# Mutations in a minibinder modelled against HypA

A glutamate on a helix, lying among isoleucines beside the exposed edge of a β-sheet, was the most distinctive residue of this site. The target was the hydrogenase maturation factor HypA from a Deltaproteobacteria bacterium, and the binder was a 79-residue miniprotein. All structures and binding effects described here were computed, and none was measured.

Target sequence: MHELGIARDILDIAVAEAGKHGSRRITRVDIEVGVLRGVVPENLAFLFGYAAKGTIAEGARLSIEEQPARVDCGACGPAEVRAFIVGCPECGSPTARIDGGDALRILSIEIDDPPPREA

Starting binder sequence: GFYFLMFDPNGGGYQTFLMHPENPEDEELGRKIRKLFEKYEDSAELRREARREIWSLRRESKSKKEFREKLRKYLKEKL

In silico complex, binder last:
């Protein structure tokens, strides 16, 4: 999955959701990304900022929380991993069951619309 | 005005709850939620738990008034 495509998808969803409420200024978007997606958080945040120019999310902060994966290895038992992996982190077994670590979702959006011009 | 869109942590689509942007009580509660997340800025686990707890308060409430009362008490305890 290309990071620019992910950044565009997140932006489009955030703008659409804020727009349902008439919102004019998104200041922060919080997301969860699974460690197995292989995303570099700094790259994703940069690309989000670039894509947000000219939208109601211009200047918004992208906050990224990484979702860990769980590994269940027959030989080593369960483990939690917070990095990209392809097998058991203890013995390297390629048959270890890997669960979680694949999230890509918005957790919250902060909005700070300017006040109405009316006195 | 400030407000907070929070998404369902259980991933059932893009269901959100909105603290109504025209309600000053909801703006105050939203700012307290942001303050709580700032308090927990170094722990994704604590932020995730807080989101789940806040959503639980919403699900168990029969009205927005009841939700606001429970949320205010929750935030007072955590802040």
């Amino acid at each position: 999955m290309h990071e620019l495509g992910i950044a565009r998808d997140i932006l489009d969803i955030a703008v659409a959701e804020a727009g349902k409420h008439g919102s004019r200024r998104i200041t922060r978007v919080d997301i969860e990304v699974g460690v197995l997606r292989g995303v570099v958080p700094e790259n994703l945040a940069f690309l989000f900022g670039y894509a947000a120019k000219g939208t109601i999310a211009e200047g918004a902060r992208l906050s990224i929380e990484e979702q860990p994966a769980r590994v269940d290895c027959g030989a080593c038992g369960p483990a939690e991993v917070r990095a990209f992996i392809v097998g058991c982190p203890e013995c390297g077994s390629p048959t270890a069951r890997i669960d979680g670590g694949d999230a890509l979702r918005i957790l919250s959006i902060e909005i700070d619309d300017p006040p109405p011009r009316e006195a | 005005g400030f407000y907070f869109l929070m998404f369902d942590p259980n991933g059932g689509g893009y269901q959100t709850f909105l603290m109504h942007p025209e309600n000053p009580e909801d703006e105050e509660l939203g700012r307290k939620i942001r303050k709580l997340f700032e308090k927990y800025e170094d722990s994704a686990e604590l932020r995730r738990e807080a989101r789940r707890e806040i959503w639980s308060l919403r699900r168990e409430s029969k009205s927005k008034k009841e939700f606001r009362e429970k949320l205010r008490k929750y935030l007072k305890e955590k802040l």

In the starting model, the binder's first strand ran antiparallel to the target's edge strand, with binder Gly1, Tyr3, Leu5 and Phe7 making backbone hydrogen bonds to target Asp113, Ile111, Ile109 and Leu107, respectively. Binder Leu5 and Phe7 also rested against the helical glutamate, target Glu17. From the binder's second helix, Arg47 and Arg51 formed salt bridges with target Glu65, and Arg48 with target Glu32. Each variant was built from, and compared with, the incumbent, the best design up to that point.

## The first strand and the following loop

Phe2Trp was predicted to be a worse binder. Phe2 had lain against target Glu110, whereas the tryptophan only grazed target Ile111. Binder Tyr3 lost its hydrogen bond to target Ser23, and binder Leu5 and Phe7 lost contact with target Ile111 and Ile109, respectively. The larger ring may have disturbed the seating of the whole strand, and it was not kept.

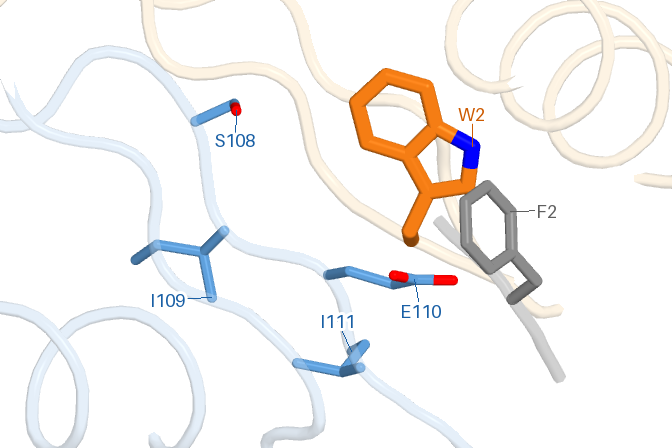
Phe2Trp near target Glu110 and Ile111, with the old binder laid onto the new pose, the old side chain gray, the new one orange and target residues blue. Here and below, any dashes link polar atoms that lie close in one sampled model; a bond that most other predictions lack is treated as absent in the text.

With Tyr14Gln, binding was expected to be better. The loop tyrosine had touched target Ile13, but the glutamine made no lasting contact with the target, and binder Phe7 lost its contact with target Ser108. These losses did not explain the gain, although a polar side chain may simply have suited the loop. This variant became the incumbent.

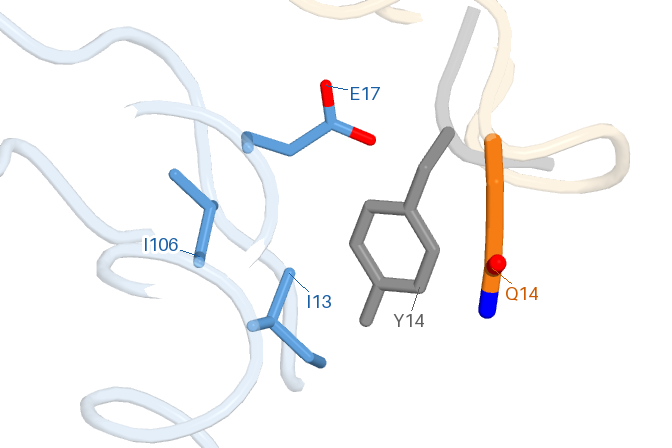
Tyr14Gln with target Ile13, Glu17 and Ile106.

When Pro9Arg was introduced, predicted binding was greatly weakened. The backbone of Pro9 had formed a hydrogen bond with target Arg105, and the variant could not be placed reliably on the target. Proline may have held the loop in shape, and an arginine would also have brought positive charge toward Arg105. Proline was retained.

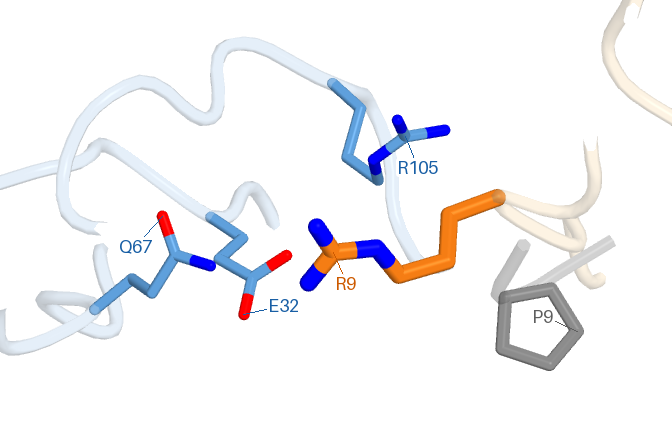
Pro9Arg with target Glu32, Gln67 and Arg105.

## The face of the target sheet and the second strand

For Phe4Glu with Arg51Gly, predicted affinity was severely compromised. Binder Phe4 had covered target Ser108 and Glu110, while binder Arg51 had paired with target Glu65 and leaned on target Leu107. No dependable complex emerged. An acid facing Glu110 and a glycine within a helix were both plausible liabilities, but their effects could not be separated, and the pair was discarded.

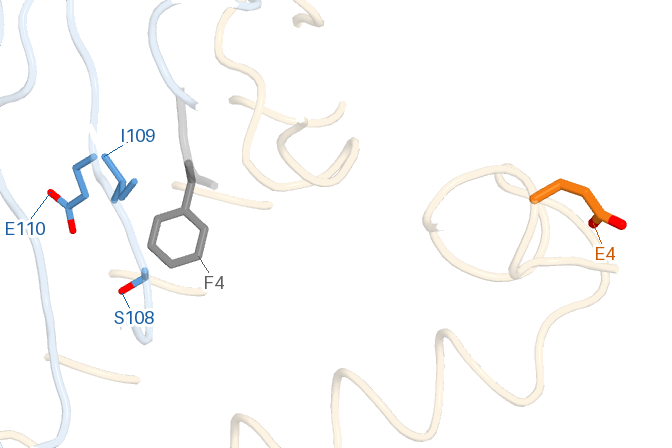
Phe4Glu near target Ser108, Ile109 and Glu110, with the variant laid onto the earlier design's pose.

Leu18Gly was probably a neutral change for predicted binding. Removing this second-strand side chain ended its contact with target His21. Meanwhile, binder Thr16 gained a hydrogen bond to target Glu17, and binder Arg34 came against target Arg28. The leucine's contact appeared to be dispensable or offset by these gains, and the incumbent stood.

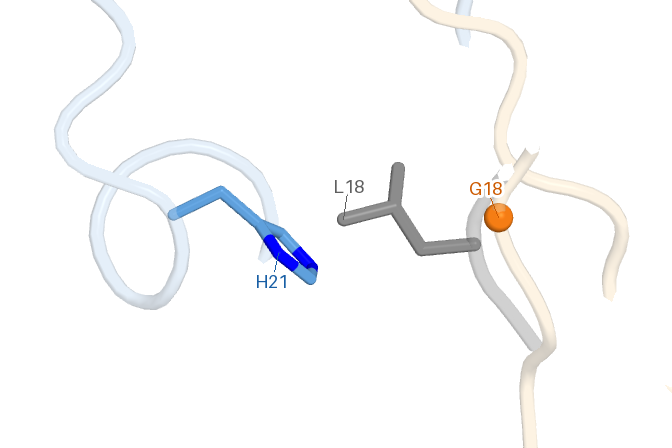
Leu18Gly with target His21.

With Met6Asp, binding was expected to be far poorer. Binder Met6 had only brushed target Leu107 and Ser108, yet the variant had no trustworthy binding geometry. Such light contacts did not account for so large a loss. Aspartate is poorly suited to β-strands and costly to bury, so it may have unsettled the pairing strand. Methionine stayed.

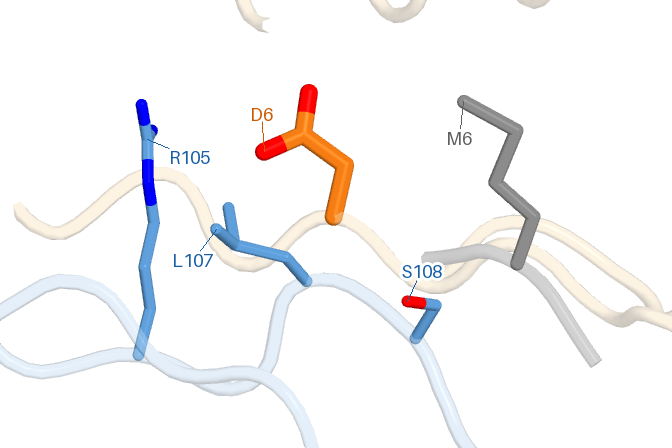
Met6Asp near target Arg105, Leu107 and Ser108, with the variant laid onto the earlier design's pose.

When Phe4Ala and Arg34Thr were introduced together, modelled binding was much weaker. Arg34, in the binder's first helix, had made a salt bridge with target Glu110, which the threonine scarcely reached. The binder also moved. Ala4 left the phenylalanine's place over target Ser108 and Glu110, touched target Ile111 and bonded to the backbone of target Ile109, while binder Phe2 replaced Tyr3 as the backbone partner of Ile111. This suggested that the strand slipped out of register once both large side chains near Glu110 were gone. Neither mutation was kept.

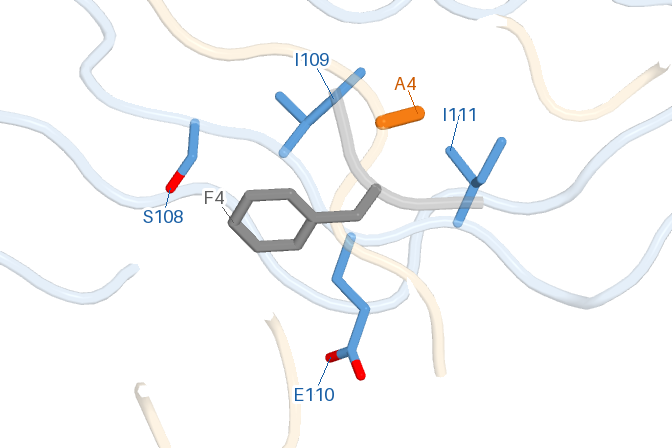
Phe4Ala with target Ser108, Ile109, Glu110 and Ile111.

Predicted affinity for Phe4Arg with Phe7Ile was also severely compromised. Besides removing the ring over target Ser108 and Glu110, this variant removed the one at binder position 7 that had spanned target Glu17, Ile106, Leu107 and Ile109. Its placement was too uncertain to interpret. Any attraction between the arginine and Glu110 apparently failed to compensate, and both phenylalanines were retained.

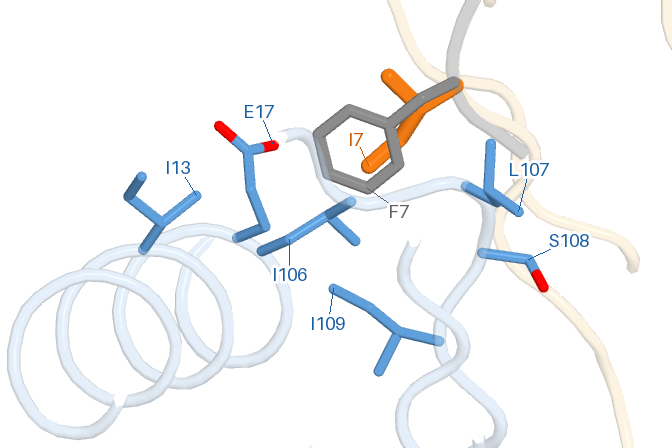
Phe7Ile with target Ile13, Glu17, Ile106, Leu107 and Ile109.

## The amino terminus, the second helix and the strand centre

Gly1Glu was modelled as a worse binder. In the incumbent, Gly1 had only skimmed target Ile111, Asp112 and Asp113. The glutamate made backbone hydrogen bonds with Asp113, and binder Arg51 gained a hydrogen bond to target Ser108. However, the new carboxylate lay close to that of Asp113, and repulsion probably outweighed the added bonds. Glycine stayed.

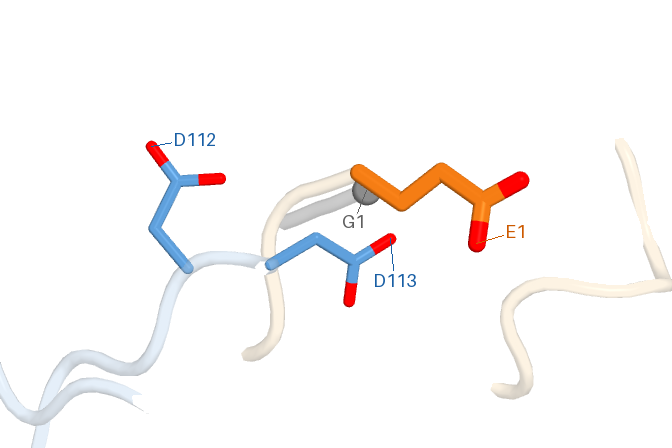
Gly1Glu with target Asp112 and Asp113.

With Arg47Phe and Arg51His together, binding was expected to be far poorer. Both binder arginines had formed salt bridges with target Glu65, and Arg51 had also touched target Leu107. No credible arrangement was found for the variant. Phenylalanine is uncharged and histidine usually so, which pointed to lost charge pairing without showing which mutation mattered more. The incumbent was unchanged.

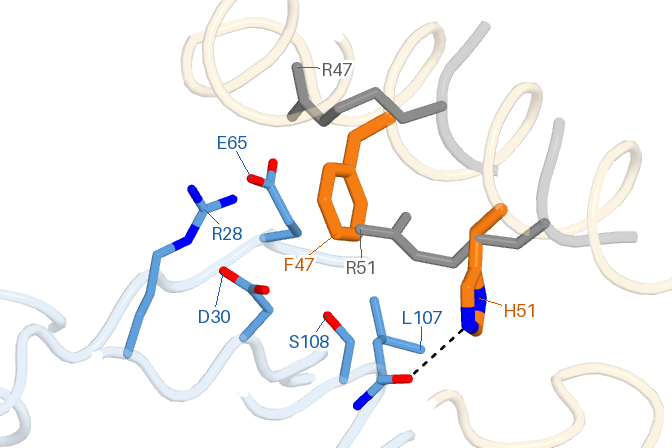
Arg51His and Arg47Phe with target Arg28, Asp30, Glu65 and Leu107.

When Phe2Leu and Leu5Phe were introduced, predicted binding was weakened. Leu2 preserved the contact with target Glu110. Phe5 kept the leucine's contacts with target Glu17 and Ile109, including the backbone bond, and also reached target His21. Farther away, binder Glu45 paired with target Arg82 but approached the similarly charged target Glu80. The contacts offered no clear cause for the decline, and the pair was dropped.

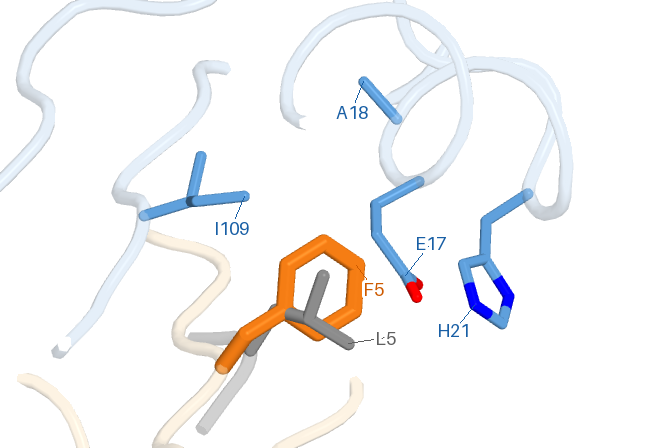
Leu5Phe with target Glu17, Ala18, His21 and Ile109.

Predicted affinity for Gly1Arg was essentially unaltered. Where glycine had made only glancing contacts, the arginine formed a backbone hydrogen bond with target Asp113, and binder Arg51 again bonded to target Ser108. No salt bridge appeared at the terminus, suggesting that this position could tolerate a positive charge without profiting from it. The incumbent stood.

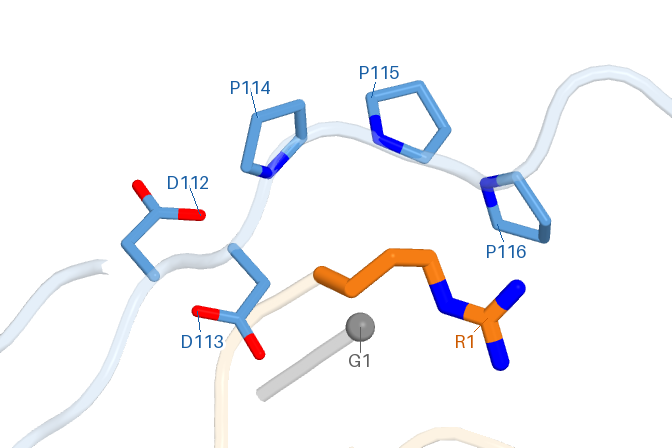
Gly1Arg with target Asp112, Asp113 and Pro114 to Pro116.

Leu5Arg was predicted to be a worse binder. The arginine gained a salt bridge with target Glu17 and a hydrogen bond to target His21, and it kept the backbone bond to target Ile109. It lost the leucine's side-chain contact with Ile109, however. The polar interactions may not have repaid that loss and the cost of stripping water from a charged group. The mutation was rejected.

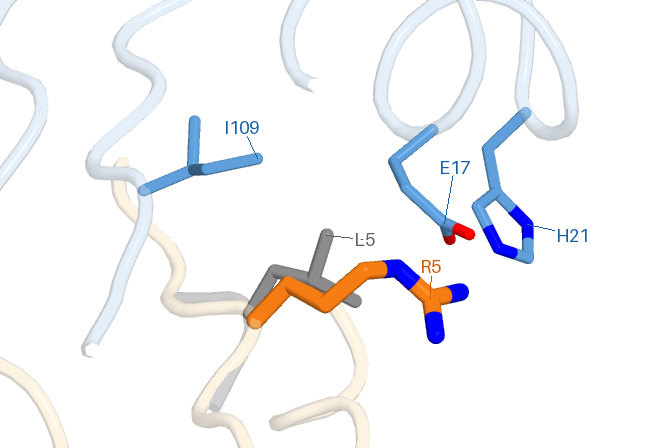
Leu5Arg with target Glu17, His21 and Ile109.

With Arg47Tyr, binding was expected to be poorer. The binder arginine had lain against target Glu65 in a salt bridge, whereas the tyrosine made hydrogen bonds to target Arg28 and Asp30. These seemed an inadequate substitute for the charge pair, in keeping with the earlier variant containing Arg47Phe. Arginine was retained.

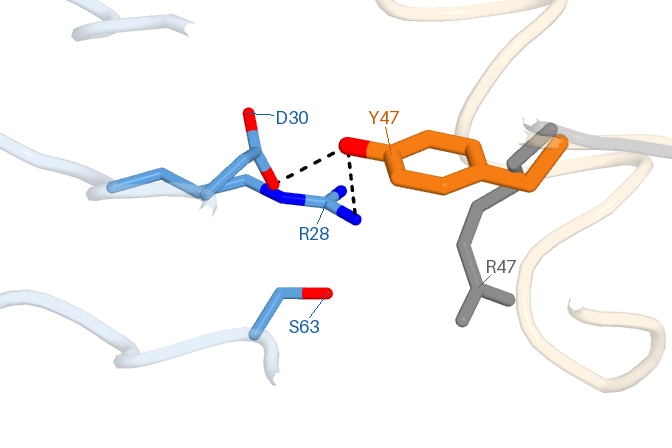
Arg47Tyr near target Arg28, Asp30 and Ser63, with the old binder laid onto the new pose.

## The groove between the target's helix and edge strand

When Leu5Met was introduced, predicted binding was improved. Methionine made the same contacts as leucine with target Glu17 and Ile109, including the backbone bond. Binder Arg51 gained a hydrogen bond to target Ser108, but that bond had also appeared in variants that did not improve. A flexible, nonpolar side chain may have fitted the groove more comfortably. This variant became the incumbent.

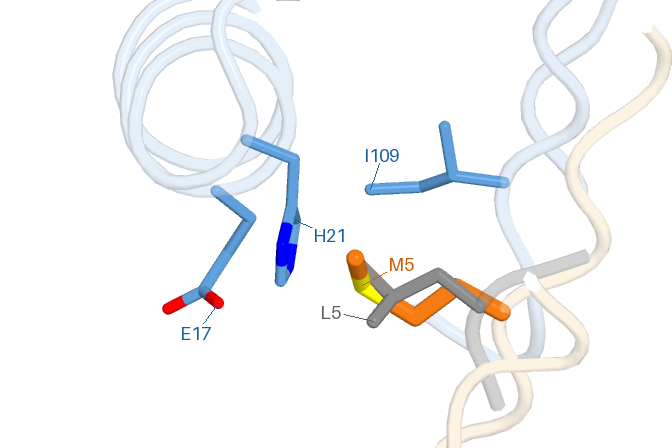
Leu5Met with target Glu17, His21 and Ile109.

For Met5Tyr with Phe7Val, predicted affinity was severely compromised. Tyr5 kept the methionine's contacts. Val7 held on to target Ile106 and Leu107, including the backbone bond, but fell short of target Glu17 and Ile109. Binder Phe2 and Ala44 gained contacts with target Asp112 and Glu65, respectively, while binder Arg47 came near the positive charge of target Arg28. An underfilled groove at position 7 was a likely contributor, though the tyrosine could not be excluded. Neither mutation was kept.

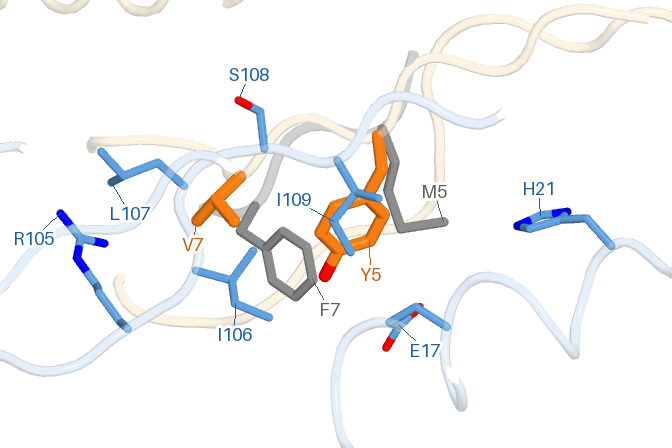
Met5Tyr and Phe7Val with target Glu17, His21, Ile106, Leu107 and Ile109.

Met5Ile with Leu18Ala was modelled as a better binder. Ile5 kept the contact with target Glu17 and the backbone bond to target Ile109, but gave up side-chain contact with the latter. Ala18 hardly reached target His21, which binder Tyr3 now touched. Binder Thr16 settled against Glu17 with a hydrogen bond, and a salt bridge between binder Glu41 and target Arg61 disappeared. Isoleucine favors β-strands, and a smaller residue 18 may have let Thr16 approach, as in Leu18Gly. Neither mutation could be credited alone, and both entered the incumbent.

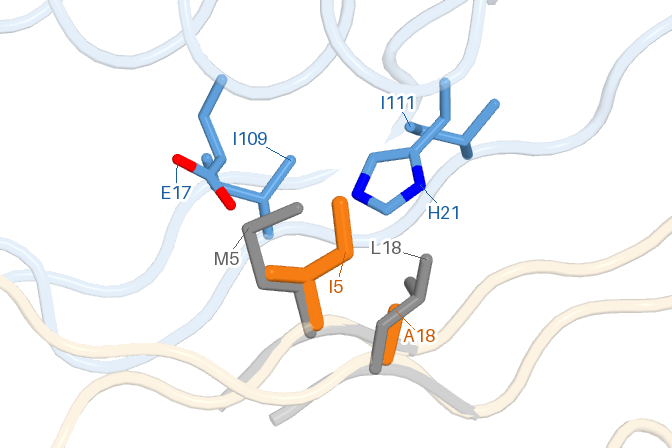
Met5Ile and Leu18Ala with target Glu17, His21, Ile109 and Ile111.

With Ile5Glu and Arg34Glu, binding was expected to be far poorer. Binder Ile5 had rested against target Glu17. Binder Arg34, though close to target Arg28, had formed salt bridges with target Asp30 and Glu110. The variant yielded no reliable model of the complex. Each mutation put an acid where target acids had been, so repulsion at either site could have contributed. The pair was discarded.

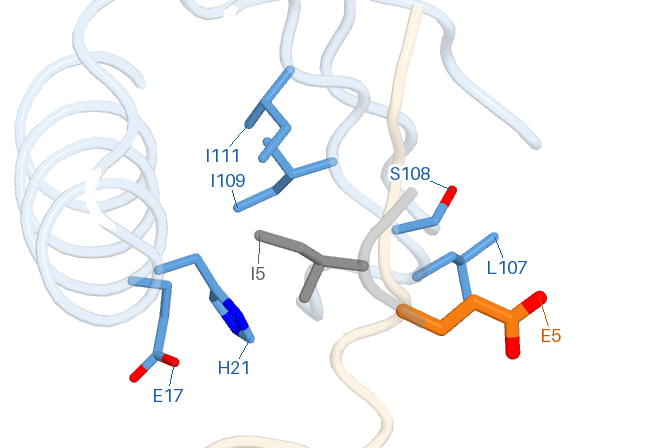
Ile5Glu with target Glu17, His21, Ile109 and Ile111.

## The ends of the pairing strand

When Gly1Arg and Asp8Ile were introduced, predicted binding was weakened. Arg1 kept the backbone bond to target Asp113, added one to target Asp112 and touched target Pro116. Ile8 lost the aspartate's faint contact with target Arg105. Binder Pro9, Arg48 and Arg51 lost their bonds to target Arg105, Glu32 and Ser108, respectively. In exchange, binder Gln14 bonded to the backbone of target Ile106, Ala18 met target His21, and Arg51 paired with target Glu65. Gly1Arg had been neutral in an earlier incumbent, so a loop disturbed by Asp8Ile was the likelier, though unproven, cause. Neither mutation was adopted.

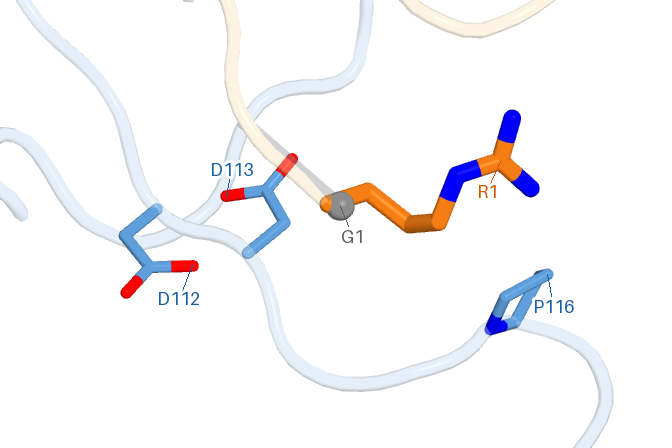
Gly1Arg with target Asp112, Asp113 and Pro116.

## The complete interface

The best design overall carried Leu5Ile, Tyr14Gln and Leu18Ala. It was predicted to bind far better than the starting design, and its interface was modelled with confidence.

Final binder sequence: GFYFIMFDPNGGGQQTFAMHPENPEDEELGRKIRKLFEKYEDSAELRREARREIWSLRRESKSKKEFREKLRKYLKEKL

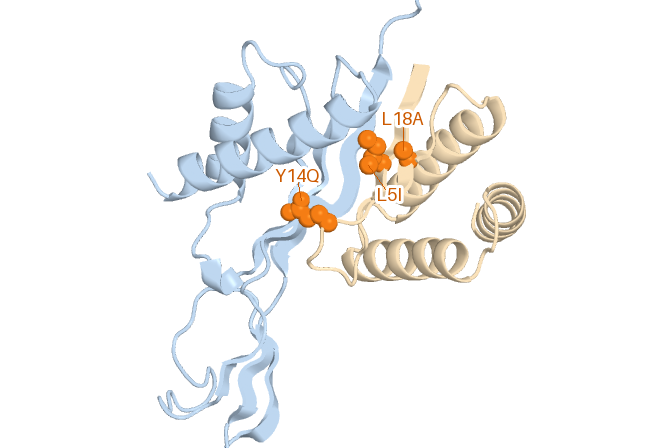
The whole final complex, with the target pale blue, the binder pale orange and side chains that differ from the start shown as orange spheres.

The predictions favored a binder that paired positions 1, 3, 5 and 7 with the target's edge strand, followed by a loop retaining Pro9. Facing the target's helix, they favored phenylalanine at binder position 7 and a nonpolar, nonaromatic residue such as methionine or isoleucine at position 5. Glutamine was preferred to tyrosine at position 14, and position 18 could be small.

Across the sheet, the preferred designs kept binder Phe2 and Phe4 over target Glu110 and retained Met6. They met target Asp30, Glu110, Glu65 and Glu32 with binder Arg34, Arg47 and Arg48, and kept Arg51 beside target Leu107. Support for Phe4, Phe7, Arg34 and Arg51 came from paired mutations, and Arg48 was never varied.

The predictions argued against new acidic residues along the pairing strand, arginine at positions 5 or 9, tryptophan at position 2, and removal of the rings at positions 4 and 7 or the arginines facing target Glu65.